User: The target is a RidA family protein from Streptomyces, and the site is a mostly helical surface with an adjoining loop. The binder is an antibody Fv.

Target sequence: MSDEVRKISSGAPWEERFGYSRAVELPNGLVLVAGCTSTVNGRIDEGGPYEQTVTAFGVAVKALESLGLGREDVVRTRMYITHARDVDDVGRAHKELFDDVRPAATMLIVSGFVDPSLVVEVEVEAYRRTAAAS

Starting design: VH: QVQLVQSGAEVKKPGASVKVSCKASGYTFEIYRINWMRQAPGQGLEWMGWILALNRLAKYADKFQGRVTFTLDTSISTAYMELSRLRSDDTAVYYCARDIRDKQGLAYWGQGTLVTVSS VL: DVVMTQSPLSLPVTLGQPASISCRSSQSLLFGYSTIALHWYLQKPGQSPQLLIYKASNRASGVPDRFSGSGSGTDFTLKISRVEAEDVGVYYCMQTLELPYTFGQGTKLEIK

Predicted structure:
């Protein structure tokens, strides 16, 4: 029981079709969240790189909240972007969201995403802390 | 048409609190920060802080830390600024403002709320 | 805190003539690789501030092309090529590089 991997579904059809989970939690308390974008019910054209990053991390953090974790528990972020000119906007969004948390972070330029209107996708990893004195 | 409409003028006594509302329309409320500024009579602009609806993350200027609280009601797209332990030098017009796309300056401002603190 | 210093603080101008406002920051306003976190606002008499220029040189939507911004590092300039009566008000620069965000003192533009 303590060695089980917990798996979280968001109910999205693609999870069943392509065989993946929204998030998994390992027995040691490490939580991995699948890649998140700003595509929510087909709405993404309101925001640019900054807003897409905020929304994408919002989706990731919401998955953590379903496990009783939050933004404070994020230990790793990865940001995939399609254009070098967007680095500053994506980086500012990350700073505003995580400056008080300071996760290990990676930003990479990729050739594109399945939906060509997307300019950023993010991944997070979180860690369930056990209270030391409790 | 992005609009920010603030609550009306307030007159308060020293030691009281004031809560100013800022109702937003014309955009997706959750993904933009609401900034709060004030302007004392005849003086310049002063930034007080901002709040982002995502996880209710707020940042405050050190000068106001401990006296100001930003809150949100996302069901009515409204931001609030509450300033406590008012002093006469808190008399000012208080503004809410939202960034333009990609965090590129404060393009949308409320009309301002005059708060007068007098005994 | 990043200190923003404007000059002049009072700027009387003849209608139709150019105007120039300087803003200096106590540290570079470059964020990351290419973003300059410096913005300009006009507050007309009795009104809320309105954004004129963002990221040092970009005109906000609806702002006439007689307004232009330039500069980098710590030195920035707002120019009005031909002042019109509707340009009267107080001009502020603002930095958004570091918390707390800070404004310059303001430059009051008046028609002679």
């Amino acid at each position: 029981m303590s060695d089980e991997v917990r798996k979280i579904s968001s109910g999205a059809p693609w999870e069943e079709r392509f065989g993946y989970s929204r998030a998994v939690e390992l027995p040691n308390g490490l939580v991995l969240v699948a890649g998140c974008t700003s595509t929510v019910n087909g709405r993404i054209d309101e925001g640019g790189p900054y807003e897409q990053t905020v929304t994408a991390f919002g989706v990731a953090v919401k998955a953590l909240e379903s496990l009783g974790l939050g933004r404070e528990d994020v230990v790793r972020t990865r940001m995939y972007i399609t254009h070098a000119r967007d680095v500053d906007d994506v980086g500012r969004a990350h700073k505003e969201l995580f400056d008080d948390v300071r996760p290990a972070a990676t930003m990479l330029i990729v050739s594109g995403f399945v939906d060509p209107s997307l300019v950023v996708e993010v991944e997070v990893e979180a860690y369930r802390r056990t209270a030391a004195a409790s | 048409q992005v609009q920010l409409v603030q609550s009306g003028a307030e007159v308060k006594k020293p030691g009281a609190s004031v809560k100013v509302s800022c109702k937003a329309s014309g955009y997706t409320f959750e993904i933009y920060r609401i900034n709060w500024m004030r302007q004392a009579p005849g003086q310049g602009l002063e930034w007080m802080g901002w709040i982002l609806a995502l996880n209710r993350l707020a940042k405050y200027a050190d000068k106001f830390q401990g006296r100001v609280t930003f809150t949100l009601d996302t069901s009515i797209s409204t931001a609030y600024m509450e300033l406590s332990r008012l002093r006469s030098d808190d008399t000012a017009v208080y503004y809410c403002a939202r960034d333009i796309r990609d965090k590129q300056g404060l393009a949308y401002w409320g009309q301002g709320t005059l708060v007068t603190v007098s005994s | 805190d990043v200190v923003m210093t404007q000059s002049p603080l009072s700027l009387p101008v003849t209608l139709g003539q150019p105007a120039s406002i300087s803003c200096r920051s106590s540290q570079s306003l470059l964020f990351g690789y290419s973003t300059i976190a410096l913005h300009w606002y006009l507050q007309k008499p009795g009104q809320s501030p309105q954004l004129l220029i963002y990221k040092a040189s970009n005109r906000a939507s609806g702002v006439p092309d007689r307004f232009s911004g330039s500069g980098s590092g710590t030195d920035f300039t707002l120019k009005i090529s031909r002042v019109e009566a509707e340009d009267v008000g107080v001009y502020y620069c603002m930095q958004t590089l570091e918390l707390p965000y800070t404004f310059g003192q303001g430059t009051k533009l008046e028609i002679k």

How do they fit together?

Model: All the structures and binding effects here are computed rather than measured. Numbering runs sequentially along each chain. The heavy-chain loops meet target Glu51, Glu96 and a nonpolar patch around Val54 and Leu97, while the light-chain loops gather around target Asp88, Asp89 and Arg92. Each step is compared with the working design, the best so far.

User: What does heavy-chain Asp102Leu do to the strength of the complex?

Model: It is predicted to weaken it greatly, so aspartate stays. In CDR-H3, Asp102 rests against target Gly48 and hydrogen-bonds to the Tyr50 backbone. Leucine's side chain cannot make that bond, but the variant has no reliable modelled pose, so the cause is uncertain.

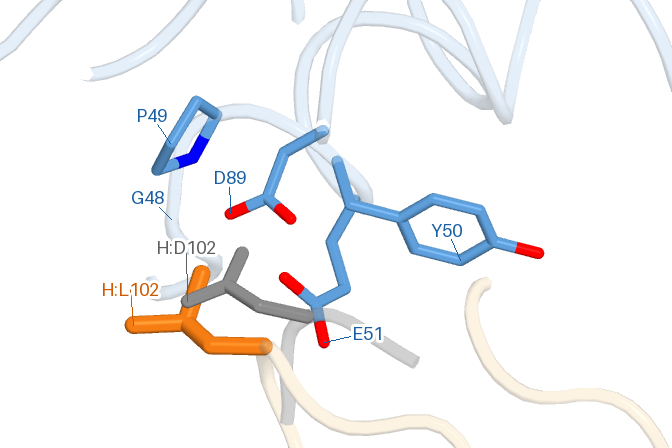
Heavy-chain Asp102Leu, with the old side chain gray, the new one orange, and target residues including Gly48, Tyr50 and Glu51 blue. Each close-up shows one of several predicted models, with close polar atoms joined by dashes; a bond that most other predictions lack is treated as absent in the text.

User: Does heavy-chain Lys103Pro reduce affinity for the target?

Model: No, it raises predicted affinity and enters the working design. Both residues at this CDR-H3 position lie against target Tyr50 and Arg92, but lysine brings a positive charge close to that arginine. Proline probably helps by removing the repulsion. Neighboring heavy-chain Asp102 also gains contact with target Asp89.

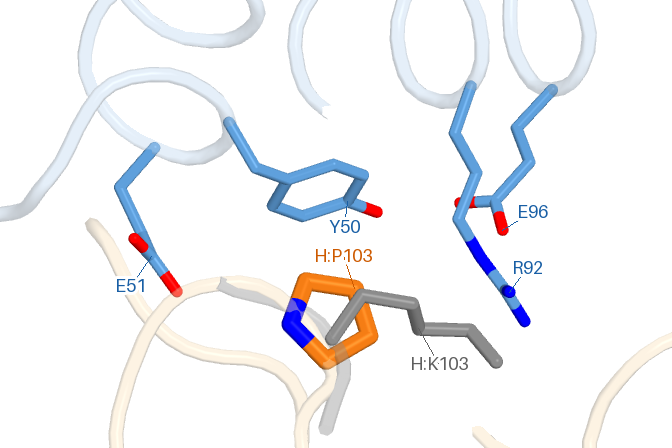
Heavy-chain Lys103Pro with target Tyr50 and Arg92.

User: Suppose someone swaps in heavy-chain Arg101Tyr. Is that an upgrade for binding?

Model: No, a predicted downgrade, so arginine remains. This CDR-H3 residue sits against Gly48 in the target's loop, whereas tyrosine only grazes target Tyr50 and Glu51. Heavy-chain Trp50 and Asp102 lose contacts too, suggesting that the rigid ring fits less well than a flexible side chain.

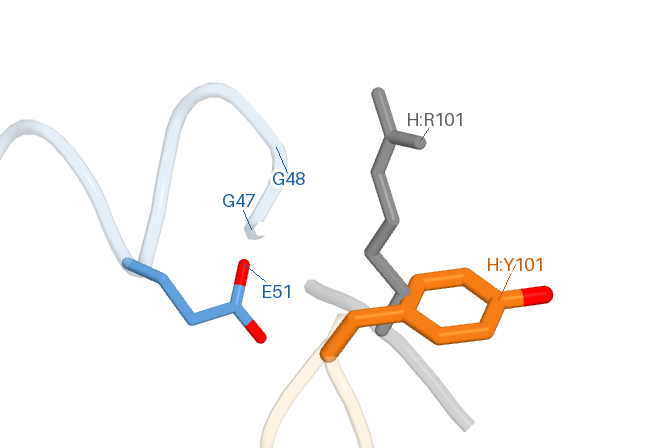
Heavy-chain Arg101Tyr with target Gly47, Gly48 and Glu51.

User: Claim: the light-chain Phe31Leu variant binds better than the working design. Agree or disagree?

Model: Disagree; it is predicted to bind worse and is dropped. In CDR-L1, phenylalanine covers target Asp88, Gly91 and Arg92. Leucine meets Asp89 and Arg92, and the pose shifts, rearranging heavy-chain contacts. A flat ring may better suit the helix surface that glycine leaves exposed.

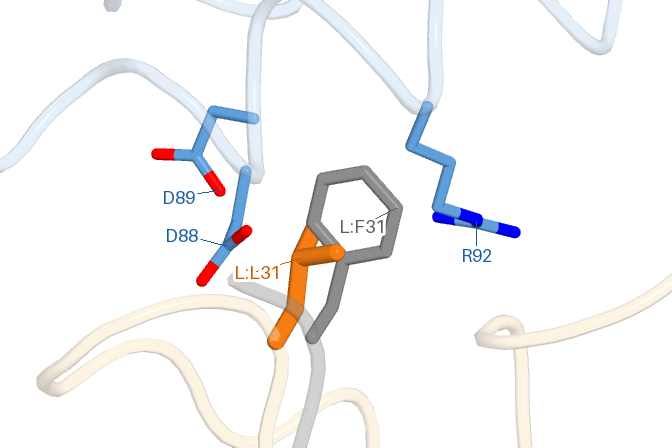
Light-chain Phe31Leu with target Asp88, Asp89 and Arg92, the old binder laid onto the new pose.

User: How does light-chain Thr96Ser affect the strength of the complex?

Model: Nothing notable changes in predicted strength, and threonine stays. This CDR-L3 residue hydrogen-bonds to target Arg92 through its own backbone, and serine does the same. Threonine's extra methyl group therefore seems to matter little.

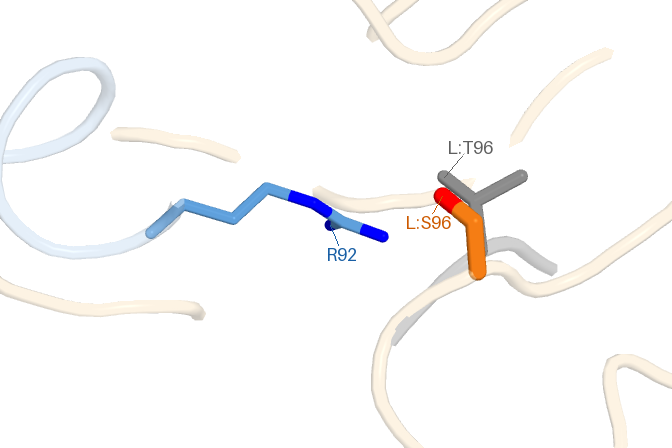
Light-chain Thr96Ser with target Arg92.

User: Does light-chain Ala37Trp lower affinity?

Model: Yes, predicted affinity falls sharply, so alanine is retained. Ala37 in CDR-L1 only brushes target Arg92, and tryptophan yields no dependable pose. There may be no room for so large a ring, though no new contacts are available to confirm that.

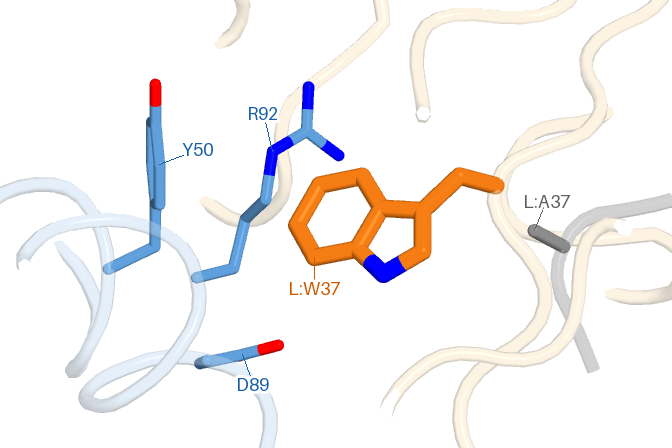
Light-chain Ala37Trp with target Tyr50, Asp89 and Arg92.

User: Would swapping in heavy-chain Leu52Phe be an upgrade?

Model: No, it is a downgrade in modelled binding and is set aside. Leucine in CDR-H2 touches target Val54, and phenylalanine reaches Leu97 as well. However, heavy-chain Leu57 loses target Leu97 and heavy-chain Trp50 loses target Glu96, while CDR-H3 both gains and loses contacts. The larger ring may take its place at its neighbors' expense.

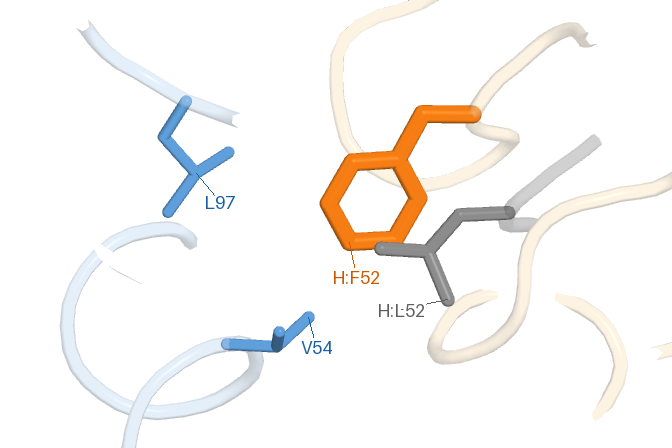
Heavy-chain Leu52Phe with target Val54 and Leu97.

User: Claim: light-chain Gly32Glu makes a better binder. Do you agree?

Model: I disagree; predicted binding is far worse, and glycine stays. This CDR-L1 glycine sits just within reach of target Asp88, and the variant cannot be placed with confidence. Glutamate might repel that aspartate, or disturb a loop shape that depends on glycine's flexibility.

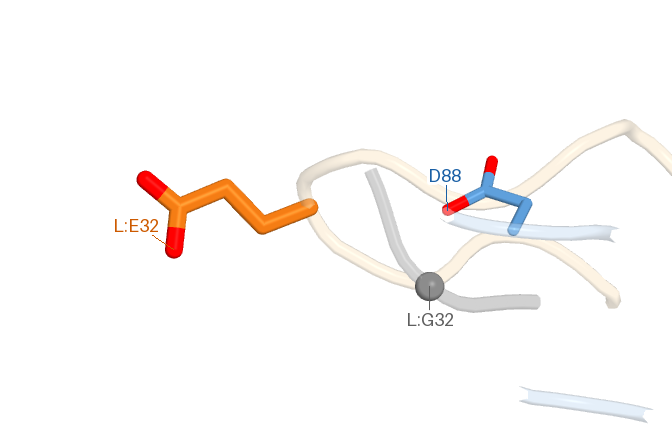
Light-chain Gly32Glu with target Asp88, the variant laid onto the earlier design's pose.

User: What does light-chain Tyr101Gln do to binding strength?

Model: Nothing notable, by prediction, so tyrosine remains. In CDR-L3 it hydrogen-bonds to target Arg92, which glutamine scarcely reaches. That bond appears dispensable, perhaps because the arginine has other partners on the binder.

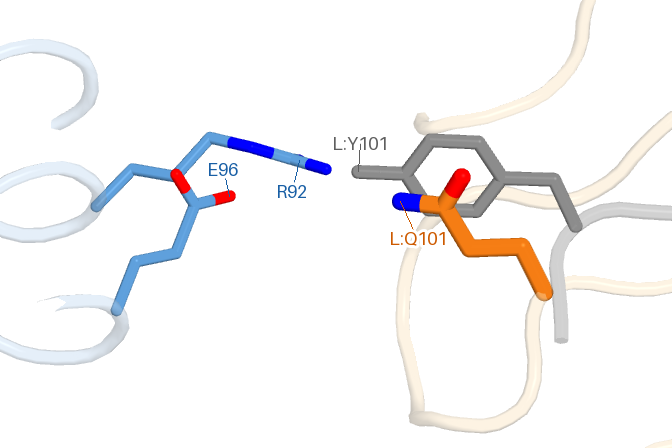
Light-chain Tyr101Gln with target Arg92 and Glu96.

User: Does heavy-chain Ile31Asn reduce affinity?

Model: Yes, it reduces computed affinity, so isoleucine stays. In the working design, this CDR-H1 residue leans on target Asp45 and Glu46. Asparagine trades that for a hydrogen bond to Asp45, and heavy-chain Asp102 loses contacts. A new hydrogen bond competes with water and may not repay the lost packing.

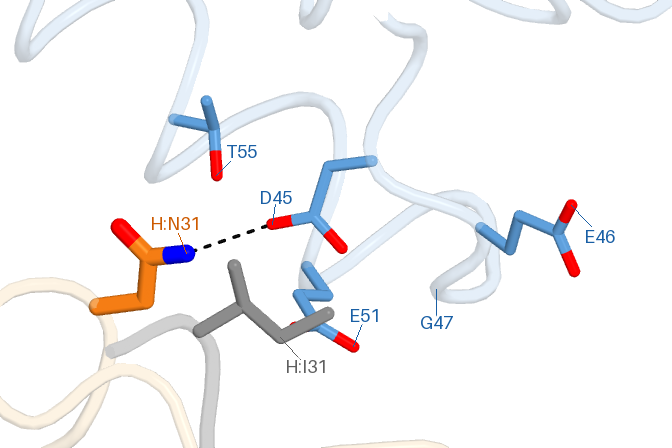
Heavy-chain Ile31Asn with target Asp45, Glu46 and Glu51.

User: Suppose heavy-chain Tyr32Thr goes in. Is that an upgrade?

Model: No, predicted binding is more of a wash, and tyrosine is kept. Its ring in CDR-H1 contacts target Glu46 and Glu51, while threonine has no lasting contact. Heavy-chain Asp102 also loses its hold on target Gly48 and Tyr50. Gains elsewhere may compensate: heavy-chain Leu52 reaches target Leu97, and heavy-chain Gln104 hydrogen-bonds to target Arg92.

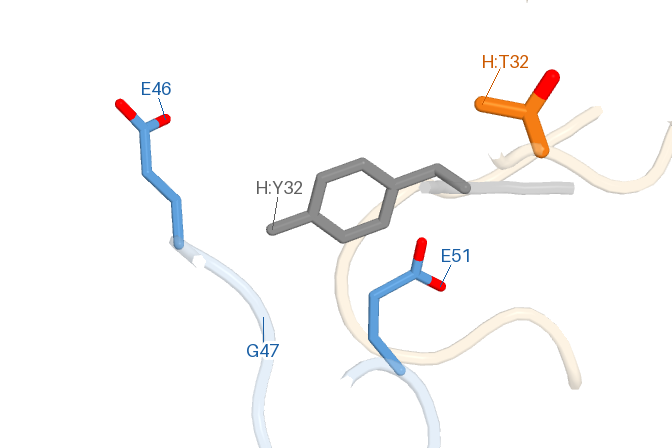
Heavy-chain Tyr32Thr with target Glu46, Gly47 and Glu51.

User: Claim: heavy-chain Arg33Lys improves on the working design. Agree or disagree?

Model: Agree, it is predicted to bind better and is carried forward. Either residue at this CDR-H1 position forms a salt bridge with target Glu96 while sitting near the like-charged Arg92. Lysine also nestles against Glu96, so it may fit this space better, although heavy-chain Asp102 loses some packing.

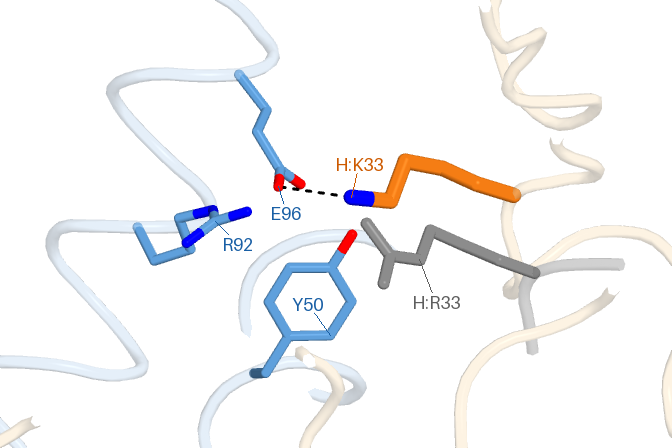
Heavy-chain Arg33Lys with target Tyr50, Arg92 and Glu96.

User: What does heavy-chain Asn55Phe do to the strength of the complex?

Model: It strengthens it greatly in the prediction and joins the working design. Asparagine in CDR-H2 only skims target Gly58, Arg71 and Leu97. Phenylalanine settles against Phe57, Gly58, Val61 and Leu97, though heavy-chain Leu52 loses target Val54. Burying this nonpolar patch under an aromatic ring is the likely source of the gain.

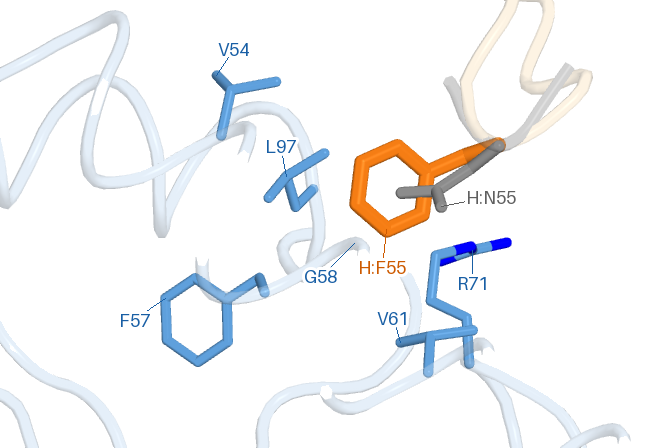
Heavy-chain Asn55Phe with target Phe57, Gly58, Val61 and Leu97.

User: Does heavy-chain Leu54Thr cost affinity?

Model: Yes, expected affinity drops, so leucine remains. In CDR-H2 it spans target Val54 and Gly58, while threonine keeps only Val54. Heavy-chain Leu52 regains target Val54, but the shorter, more polar threonine probably covers this surface less well.

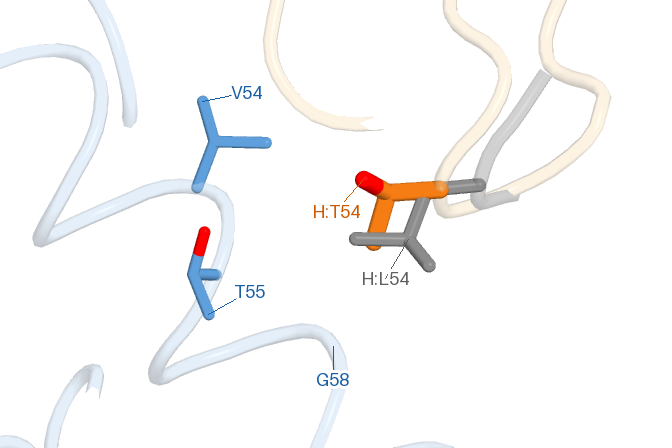
Heavy-chain Leu54Thr with target Val54, Thr55 and Gly58.

User: If someone swaps in heavy-chain Pro103Leu, is binding upgraded?

Model: No, it is predicted to be about even, and proline stays. Proline touches target Tyr50, and leucine adds contact with Arg92 without clear benefit. Their similar showing suggests that proline's advantage over lysine in CDR-H3 comes from removing the charge more than from stiffening the loop.

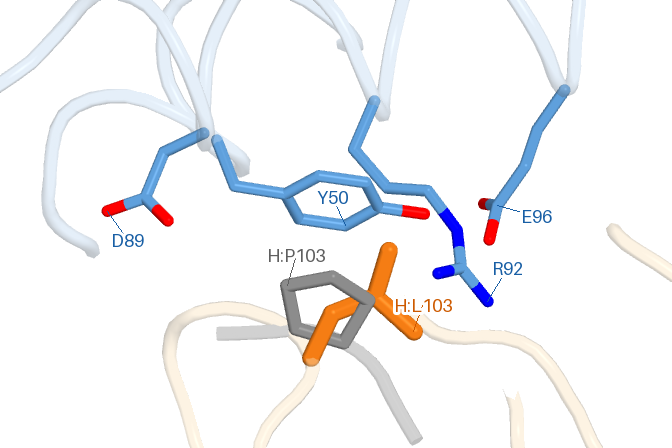
Heavy-chain Pro103Leu with target Tyr50 and Arg92.

User: Claim: the heavy-chain Lys33Arg variant is a better binder than the working design. Agree or disagree?

Model: Disagree; modelled binding is worse, so lysine is kept. Here both CDR-H1 residues press against target Glu96, form the salt bridge and lie near Arg92. The preference for lysine holds in both directions, but these contacts do not explain it, which weakens the earlier argument from packing.

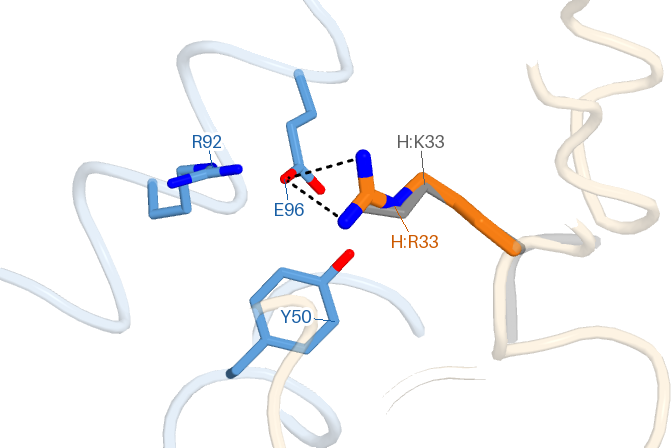
Heavy-chain Lys33Arg with target Tyr50, Arg92 and Glu96.

User: Which design comes out best overall?

Model: The one carrying the heavy-chain replacements Lys103Pro, Arg33Lys and Asn55Phe. It is predicted to bind far better than the start, and its interface is modelled with confidence.

Final design: VH: QVQLVQSGAEVKKPGASVKVSCKASGYTFEIYKINWMRQAPGQGLEWMGWILALFRLAKYADKFQGRVTFTLDTSISTAYMELSRLRSDDTAVYYCARDIRDPQGLAYWGQGTLVTVSS VL: DVVMTQSPLSLPVTLGQPASISCRSSQSLLFGYSTIALHWYLQKPGQSPQLLIYKASNRASGVPDRFSGSGSGTDFTLKISRVEAEDVGVYYCMQTLELPYTFGQGTKLEIK

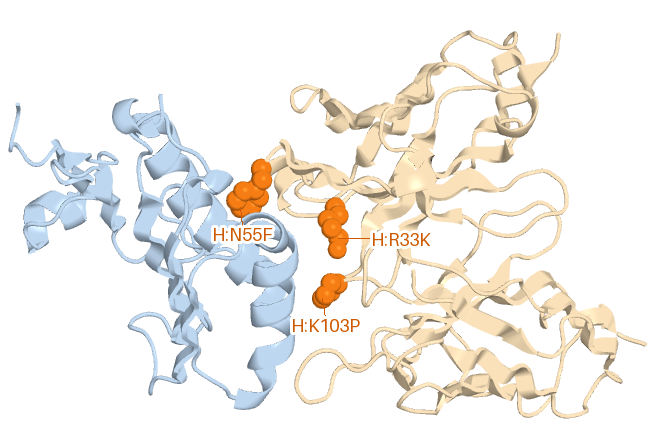
The whole final complex, with the target pale blue, the binder pale orange and the side chains that differ from the start as orange spheres.

User: What does this target want from a binder?

Model: The predictions favor nonpolar cover for target Val54, Phe57, Gly58, Val61 and Leu97, supplied by heavy-chain Phe55 and Leu54. Placement matters, since leucine fares better than phenylalanine at heavy-chain position 52.

Near target Arg92 and Glu96, they favor an uncharged residue such as proline or leucine at heavy-chain position 103, and lysine over arginine for the salt bridge from heavy-chain position 33. They also favor keeping heavy-chain Ile31, Arg101 and Asp102, although the aspartate's contacts vary between models.

On the light-chain side, they favor the aromatic Phe31 over target Gly91. Light-chain Tyr33, Ser34 and Thr35 hydrogen-bond to target Asp88, and light-chain Lys55 pairs with target Asp89, though no step tests them. Light-chain Thr96 and Tyr101 and heavy-chain Tyr32 each tolerate the replacement tried.

The changes most worth avoiding are those with the largest predicted losses: leucine for the polar heavy-chain Asp102, a bulky ring for light-chain Ala37, and an acidic side chain for light-chain Gly32 beside target Asp88.